# Redesigning a minibinder against RimP

The target is ribosome maturation factor RimP from a Marinimicrobia bacterium, and the binder is a small protein of 63 residues.

Target sequence: MDKLRQDIEQLLPDGVFLMDINEDPHRGMVRCFVDSEKSISLDQTSKIVKSIQHSGLLDKYYPDGALLEVTTLGILEPLTQPFQYRKNVGRKLNLTYNNKSYRKHIEAELVGFNDDILFLKNKNKGQFQLALENILQAKVIVQFN

Starting binder sequence: QPIITEIELDGKRLKLNKSALKLVKERSKDAGDDEEAIRKIAREVVLKLSEYGDAGITRAYRR

Predicted starting complex, target first:
């Protein structure tokens, strides 16, 4: 069903990416996961839903009806793309990375991201850098203070 | 313990996304069966996630 994905991607605003799409054709369900370097508001997800509804795409691919959901990827999902690192500058990350032959784990604030280099700081190491190619997993730490 | 999957905000029903559900579960583990306390935590989670730019789920039916 790559055609539905492509058609939906063409409807997304500039800078908003379709990160994943889940379909249940038997039940008539379509769920779109979007992300953007700029924050995505509830109003923007609503606009995307309306754009898909107005386009007639659901009538084309799901003539018997469909439930459409549009959601952000989710703050707890691992970062995979450079733009996701850029959007999270100023936030604390939980990182797993390769250091030579060893897998390491660290919590650090992301203070910058340029040229696929993470600029990081924490109390233990001070300021340091990691190359994106050495990151095995990066997740945002949500702070409720 | 009650499972809260929706909240009302500004007169709209918002379905909690997977990240929000996980955070509510984690933060409400000491609330027992106190649904009112869990709903308060759920609203706090949604508000916090909006600071991180994490919007909710919007539903639609085809016409």
């Amino acid at each position: 069903m790559d055609k539905l994905r492509q058609d939906i991607e063409q409807l997304l605003p500039d800078g908003v990416f379709l990160m994943d799409i889940n379909e249940d054709p038997h039940r008539g369900m379509v769920r779109c996961f979007v992300d953007s370097e700029k924050s995505i508001s509830l109003d923007q997800t609503s606009k995307i839903v309306k754009s898909i509804q107005h386009s007639g795409l659901l009538d084309k691919y799901y003539p018997d009806g469909a439930l459409l959901e549009v959601t952000t990827l989710g703050i707890l999902e691992p970062l995979t793309q450079p733009f996701q690192y850029r959007k999270n500058v100023g936030r604390k990350l939980n990182l797993t990375y390769n250091n030579k032959s060893y897998r390491k784990h660290i919590e650090a604030e992301l203070v910058g991201f340029n040229d696929d280099i993470l600029f990081l700081k924490n109390k233990n190491k001070g300021q340091f850098q990691l190359a994106l190619e050495n990151i095995l997993q990066a997740k945002v730490i949500v702070q409720f203070n | 313990q009650p499972i809260i999957t929706e909240i009302e905000l500004d007169g709209k029903r918002l379905k909690l996304n997977k990240s929000a559900l996980k955070l509510v579960k984690e933060r409400s583990k000491d609330a027992g069966d106190d649904e009112e306390a869990i709903r308060k935590i759920a609203r706090e989670v949604v508000l916090k996630l909006s600071e991180y730019g994490d919007a909710g789920i919007t539903r639609a039916y085809r016409r």

Every structure below was computed, and the effect of every mutation was inferred from how a structure prediction model judged the interface; nothing was measured.

## L49F and D54P

L49F with D54P yielded a binder predicted to grip the target far less firmly than the starting design, so the starting design remained the current lead. L49, in the binder's second helix, had rested against the target's V142. D54, in the loop after that helix, had hydrogen-bonded through its side chain to the target's T72 and to the backbone of I75, while also touching G74 and I75. In the variant neither new side chain was placed confidently, so its contacts cannot be read. One plausible reason for the loss is that proline has no acid group with which to replace aspartate's hydrogen bonds.

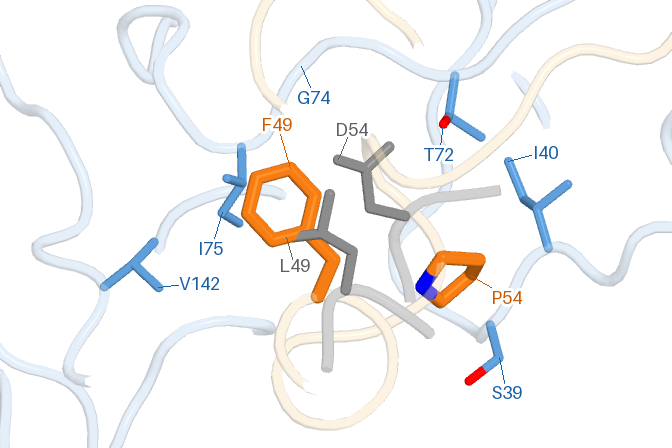
Close-up of L49F and D54P, with the old side chains in gray, the new ones in orange and the target's S39, I40, T72, G74, I75 and V142 in blue. Only one of the repeated predictions is pictured each time, with dashes for its possible hydrogen bonds; the text follows the consensus of the predictions, so the two can differ.

## L14K and K15A

Against the target, the L14K and K15A variant was predicted to perform about on par with the current lead, which was kept. Both residues sit on the binder's second strand. L14 had packed against the target's L42, and K15 had formed a salt bridge with E69 while lying close to R31, a like charge. Neither K14 nor A15 held a steady contact. Elsewhere, S19 lost its bond to the backbone of L76, and L49 lost V142. The contacts alone would suggest a cost, and they don't explain why none was predicted. Perhaps removing the lysine's charge near R31 offset part of what was lost.

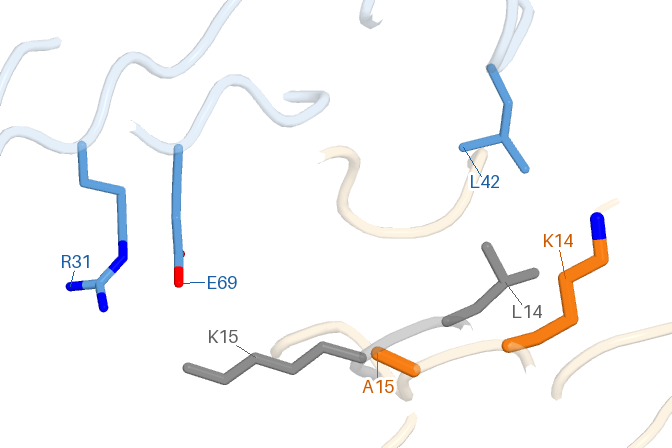
Close-up of L14K and K15A, with the target's R31, L42 and E69.

## S19L and Y61M

The S19L and Y61M variant was thought to leave the binder far less able to bind the target, and the current lead stood. S19, on the first helix, had nestled against G74 and L76, its hydroxyl bonded to the backbone of I75 and L76. L19 still packed on I75 and L76, but it could make no such bonds. On the third strand, Y61 had only grazed the target's Q53 and A66; M61 packed on L67 and bonded to Q53 through its own backbone. K15 and K22 also lost contacts. The likelier trouble is at position 19, where a bulkier, greasy side chain replaced a small polar one, though the pair was not separated.

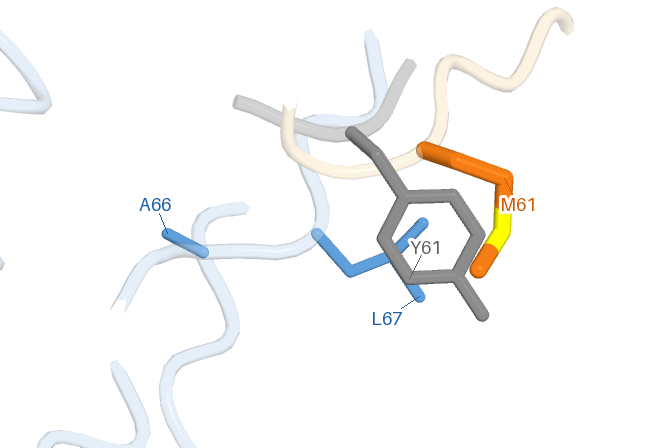
Close-up of Y61M, with the target's A66 and L67.

## S19K and R27Y

Consider S19K with R27Y. Relative to the current lead, the predicted affinity was greatly lowered, and the lead was unchanged. S19 had filled its small site beside G74 and L76, and R27, further along the first helix, had packed against the target's F144. The model could not place K19 or Y27 with confidence, so there are no new contacts to weigh against the old. Lysine is much larger than serine and carries a charge, which may suit this snug site poorly. What R27Y contributed can't be told from this pair.

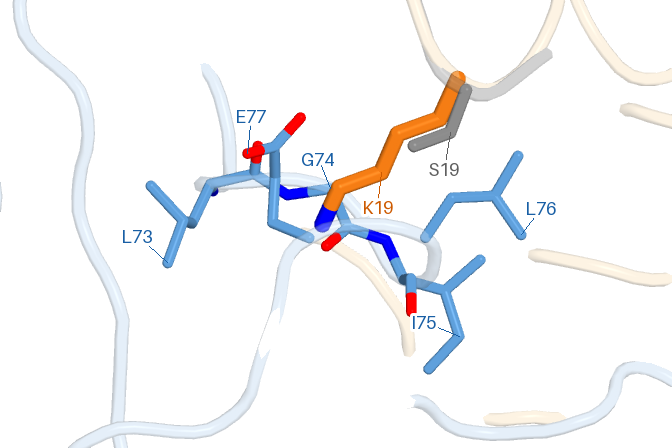
Close-up of S19K, with the variant laid onto the earlier design's pose and the target's L73, G74, I75, L76 and E77 drawn.

## R27P and R59A

Incorporating R27P and R59A was predicted to reduce affinity, so the current lead was retained. P27 lost the packing on the target's F144 that R27 had supplied. R59, on the third strand, had packed on L67 and E69 and formed a salt bridge with E69. A59 instead packed on T45 and V49 and paired backbone to backbone with V70, a set of contacts that had belonged largely to the binder's T58. I57 and Y61 gained some packing, while L49 lost V142. A modest reason would be that proline's shorter side chain could not reach F144 as arginine had. The two mutations came together, so their shares are unknown.

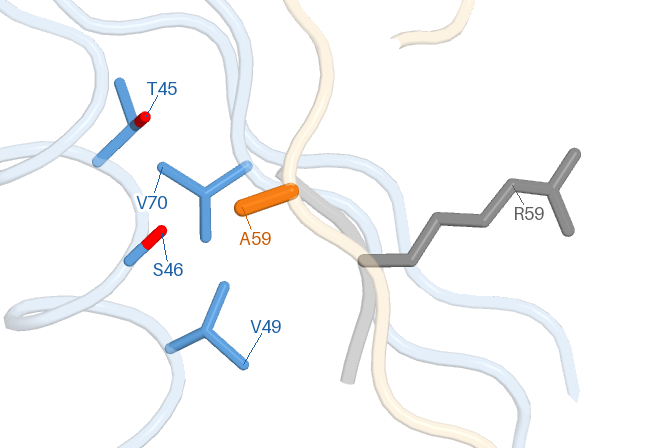
Close-up of R59A, with the old binder laid onto the new pose and the target's T45, S46, V49 and V70 drawn.

## D54P and I57P

Record for D54P with I57P. Predicted outcome: a large loss of affinity, leaving the current lead in place. D54 had linked the binder's loop to the target's T72 and the backbone of I75; P54 made only slight contact with T72. I57, later in the same loop, had packed on E69 and T71, and P57 kept only E69. K15 also lost its salt bridge with E69. The loss of aspartate's polar side chain is again a reasonable suspect, although I57P may have added to the damage.

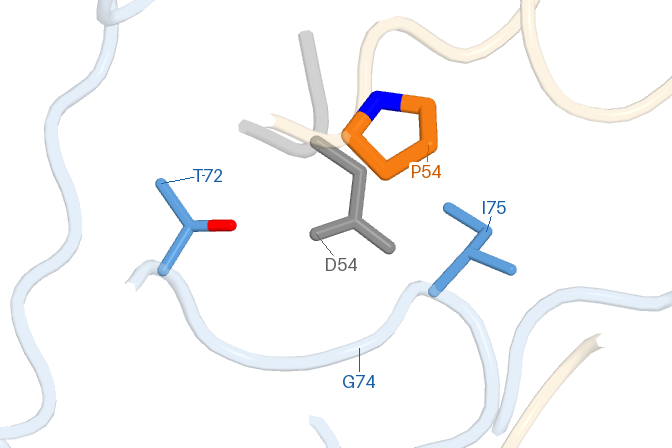
Close-up of D54P, with the target's T72, G74 and I75.

## L23Y and L49E

L23Y with L49E yielded a binder predicted to grip the target far less firmly than the current lead, which was not replaced. On the first helix, L23 had packed on the target's L76 and F144. Y23 kept both and added I75 and V142, so its own contacts don't account for the drop. On the second helix, E49 left V142 and lay against I75. A charged side chain gains little from an oily neighbor, which may be part of the explanation. S19 also lost its bond to the backbone of L76, while K12 and A55 gained packing.

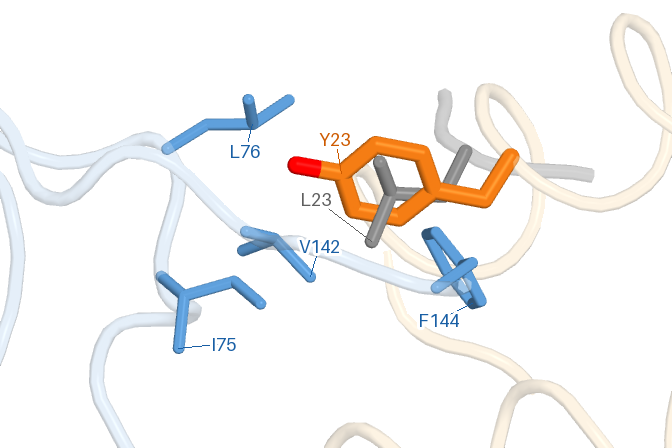
Close-up of L23Y, with the target's I75, L76, V142 and F144.

## A55V and Y61F

Against the target, the A55V and Y61F variant was predicted to perform better than the current lead, and it became the new lead. In the loop after the second helix, A55 had packed on the target's S41, and its backbone had bonded to T72. V55 kept both contacts and also reached I40 and L42. G56, next door, gained a backbone bond to T72. On the third strand, Y61 had only brushed Q53 and A66, and F61 held nothing steadily. The added packing suggests that valine's larger hydrophobic side chain helped, but Y61F was never tested alone.

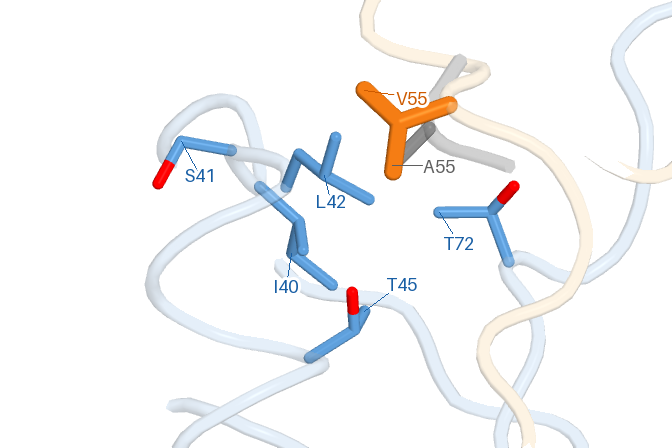
Close-up of A55V, with the target's I40, S41, L42, T45 and T72.

## D54A and V55W

The D54A and V55W variant was thought to leave the binder less able to bind the target, so the lead carrying V55 and F61 was kept. A54 lost the side-chain hydrogen bonds to T72 and the backbone of I75, and barely met T72. W55 still packed on S41 and L42 and bonded through its side chain to the backbone of I40, but it gave up the packing on I40 and the backbone bond to T72. G56 lost backbone bonds to T71 and T72 as well, despite gains at N17, L49 and Y52. Alanine's lack of any polar group is one likely cause; tryptophan's bulk may be another.

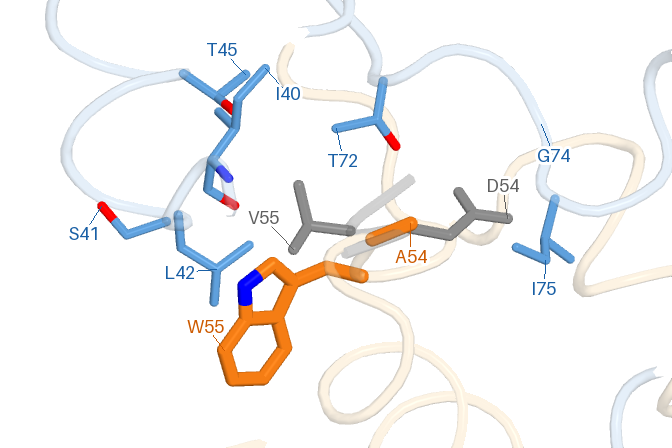
Close-up of D54A and V55W, with the target's I40, S41, L42, T45, T72, G74 and I75.

## D54M and G56N

Consider D54M with G56N. Relative to the current lead, the predicted affinity was greatly lowered, and the lead did not change. M54 packed on the target's I75 but made none of aspartate's hydrogen bonds. G56 had bonded through its backbone to T71 and T72; N56 merely skimmed T71. I57 moved its packing from E69 and T71 to L42, and S19 lost its bond to the backbone of I75. Here an oily side chain replaced an acid facing polar partners, which probably mattered, though asparagine's extra size at position 56 may have contributed too.

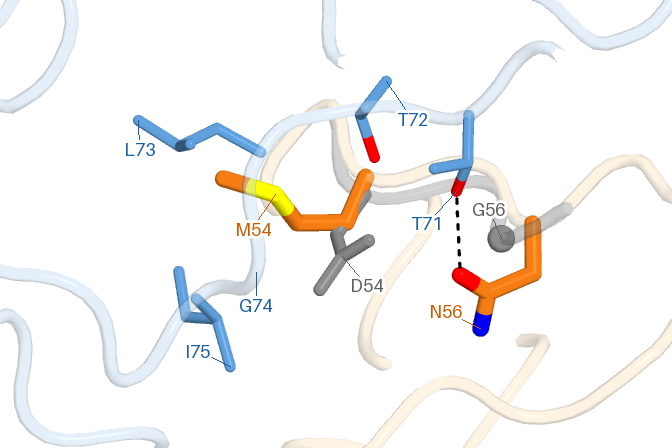
Close-up of D54M and G56N, with the target's T71, T72, L73, G74 and I75.

## L49M and V55F

Incorporating L49M and V55F was predicted to reduce affinity, and the current lead stayed. M49 exchanged the target's V142 for I75. F55 kept S41 and L42 but lost both the packing on I40 and the backbone bond to T72. N17 gained hydrogen bonds to T71 and T72, and D54 gained one to the backbone of G74, yet these did not rescue the prediction. Phenylalanine may simply be too large to settle against I40 and L42 together, as valine had. L49M could also have played a part.

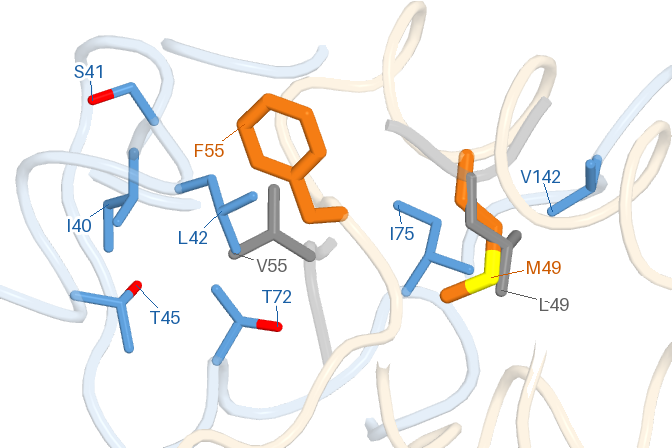
Close-up of L49M and V55F, with the target's I40, S41, L42, T45, T72, I75 and V142.

## E44I and E51W

Record for E44I with E51W. Predicted outcome: a loss of affinity, with no change of lead. Both residues lie on the second helix. E44 had barely met the target's F144, and I44 packed on it properly. E51 had contributed a backbone bond to R91, which W51 preserved. K48 and F61 gained contacts, while S19 lost G74, L49 lost V142 and G56 lost its backbone bond to T72. At the mutated positions nothing was given up, so the direct contacts do not explain the result.

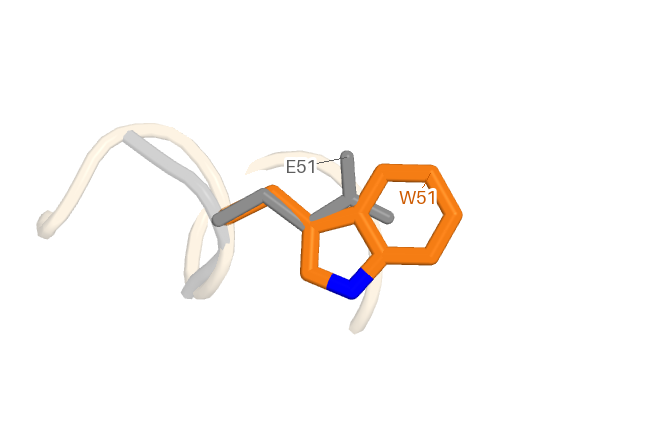
Close-up of E51W, with no target residue close enough to be drawn.

## T58V and R59T

T58V with R59T yielded a binder predicted to grip the target more firmly than the current lead, and it took over as lead. T58 had bonded through its side chain to the target's T45, packed on T45, S46 and V49, and paired with the backbone of V70. T59 took over that whole set, while V58 packed on E69 and T71. The salt bridge from R59 to E69 disappeared, as did K12's with D43, and S19 lost some contacts. N17 gained a bond to T71. A plausible reading is that threonine, small and polar, suits T45 and its neighbors, and that this outweighed the lost charge pairing. The mutations worked as a pair, so neither earns separate credit.

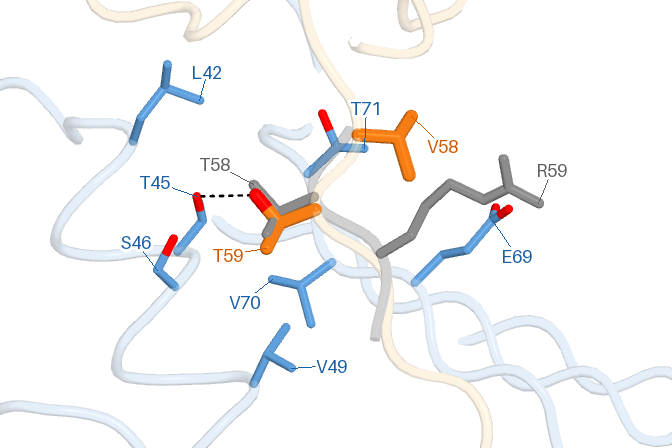
Close-up of T58V and R59T, with the target's L42, T45, S46, V49, E69, V70 and T71.

## V55P and A60W

Against the target, the V55P and A60W variant was predicted to perform better than the current lead, and so replaced it. P55 kept the packing on I40, L42 and T72 but gave up S41 and the backbone bond to T72. On the third strand, A60 had only light contact with V49, L67, L68 and E69, whereas W60 packed firmly on L67 and E69. S19 regained G74 and the backbone of L76, and N17 added a bond to T72. Tryptophan's broad aromatic surface offers an attractive explanation, but the contribution of V55P was not isolated.

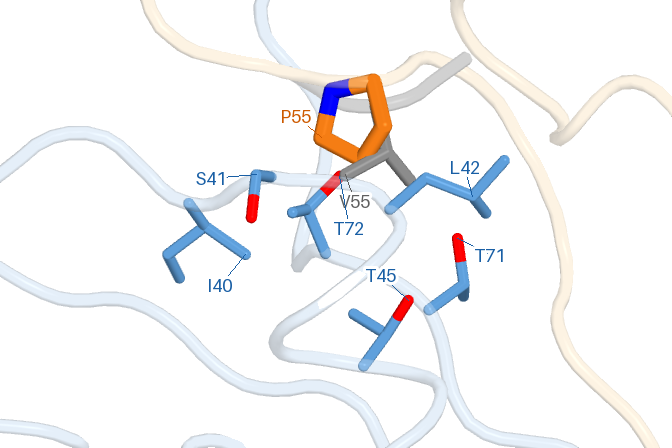
Close-up of V55P, with the target's I40, S41, L42, T45, T71 and T72.

## D54V and R62Y

The D54V and R62Y variant was thought to leave the binder less able to bind the target, so the lead with P55 and W60 was kept. V54 packed on T72 and I75 but had no means of replacing aspartate's side-chain hydrogen bonds. Near the end of the third strand, R62 had packed on L67; Y62 kept that and added A66. L49 and E51 gained contacts, while N17 and S19 each lost a hydrogen bond. Since Y62 lost no direct contact, the missing polar group at position 54 is the simpler inference.

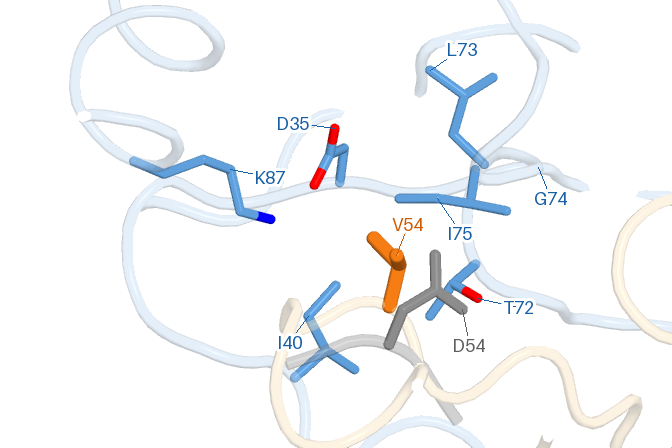
Close-up of D54V, with the target's D35, I40, T72, L73, G74, I75 and K87.

## L49Y and D54S

Consider L49Y with D54S. Relative to the current lead, the predicted affinity was greatly lowered, and the lead was untouched. S54 was still polar and kept a side-chain bond to T72, but its other bond went to the backbone of L73 instead of I75. Y49 stayed on I75, where L49 had been, and added G74. S19 lost its contacts with L76. Serine is shorter than aspartate and uncharged, so it may be a poor stand-in. The larger tyrosine at position 49 could be equally to blame.

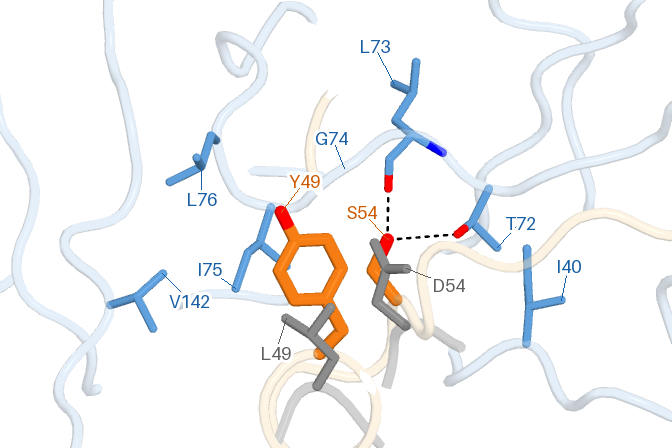
Close-up of L49Y and D54S, with the target's I40, T72, L73, G74, I75, L76 and V142.

## Y52S and W60V

Incorporating Y52S and W60V was predicted to reduce affinity, and the current lead remained. Y52, near the end of the second helix, had packed on the target's I75, R91, V140 and V142, with its side chain bonded to the backbone of Q143 and its own backbone bonded to R91. S52 retained only the bond to R91. V60 still packed on L67 but lost E69. Both new side chains are smaller and neither is aromatic, so a loss of contact surface is the natural inference, shared between them in unknown proportion.

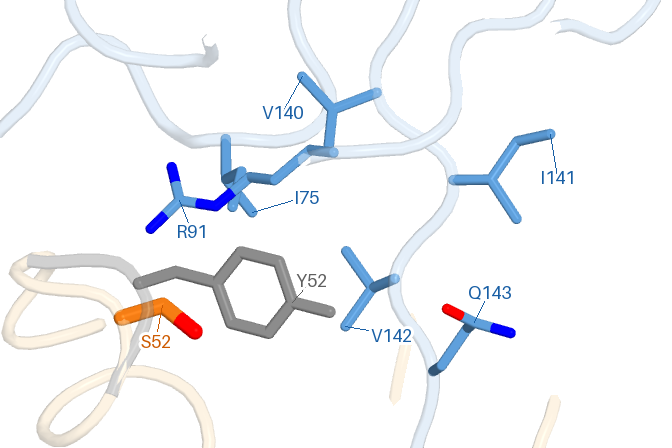
Close-up of Y52S, with the target's I75, R91, V140, I141, V142 and Q143.

## S19W and F61T

Record for S19W with F61T. Predicted outcome: a large loss of affinity, so the lead was not displaced. W19 touched more of the target than S19 had, packing on F33, L73, G74, L76 and E77 and bonding to E77, but it lost the bond to the backbone of L76. T61 kept V49, Q53 and the backbone pairing with L68, gained a bond to Q53, and lost L58. More contacts did not mean a better prediction. Tryptophan may be too bulky for serine's site, though F61T could share the blame.

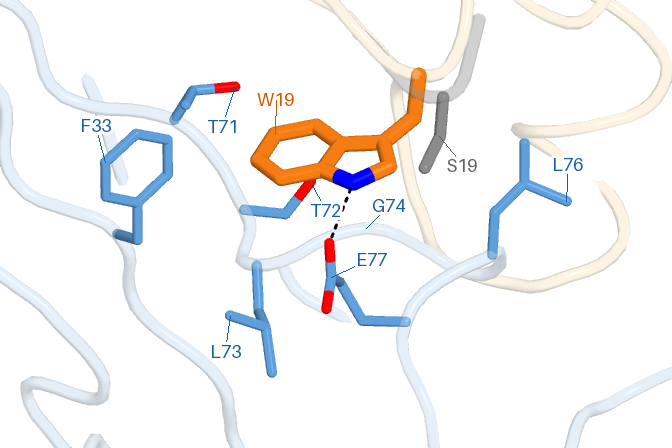
Close-up of S19W, with the target's F33, T71, T72, L73, G74, L76 and E77.

## The final design

The best design was therefore the variant that introduced V55P and A60W. It differs from the start by A55P, T58V, R59T, A60W and Y61F, and is predicted to bind far better than the starting design did.

Final binder sequence: QPIITEIELDGKRLKLNKSALKLVKERSKDAGDDEEAIRKIAREVVLKLSEYGDPGIVTWFRR

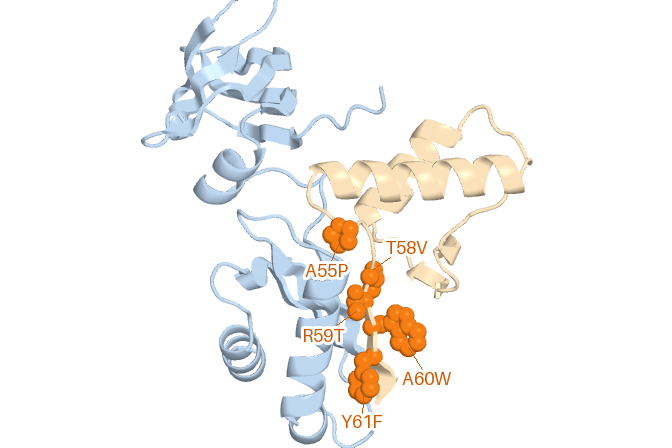
The whole final complex, with the target in pale blue, the binder in pale orange and the side chains that differ from the start as orange spheres.

## What this target wants from a binder

The predictions favor a small polar residue at position 19, beside the target's G74 and L76. Leucine, lysine and tryptophan all went with large losses there, each alongside another mutation. They also favor aspartate at 54, facing T72 and the backbone of I75. Proline, alanine, methionine, valine and serine were all tried in its place, and every variant fell. None kept both of aspartate's hydrogen bonds, though each had a partner mutation.

At position 55, a compact hydrophobic residue that packs on both I40 and L42 is favored: valine and then proline appeared in improved designs, while phenylalanine and tryptophan did not. On the third strand, the best design pairs V58 with T59, which meets T45, S46 and V49, and sets W60 against L67 and E69. F61 covers V49, Q53 and L58 there. These changes arrived in pairs, so their separate worth remains open.

On the second helix, Y52 offers a broad aromatic face to I75, R91, V140 and V142, and is worth keeping. Leucine at 49 outlasted every replacement, though always in mixed company. The L14 and K15 contacts look more negotiable, since losing both made little predicted difference.

What to avoid is bulk at position 19, loss of the acid at 54 and large aromatics at 55. It is also unwise to judge a mutation by how much it touches: W19 and I44 both gained contacts in variants that were predicted to bind worse.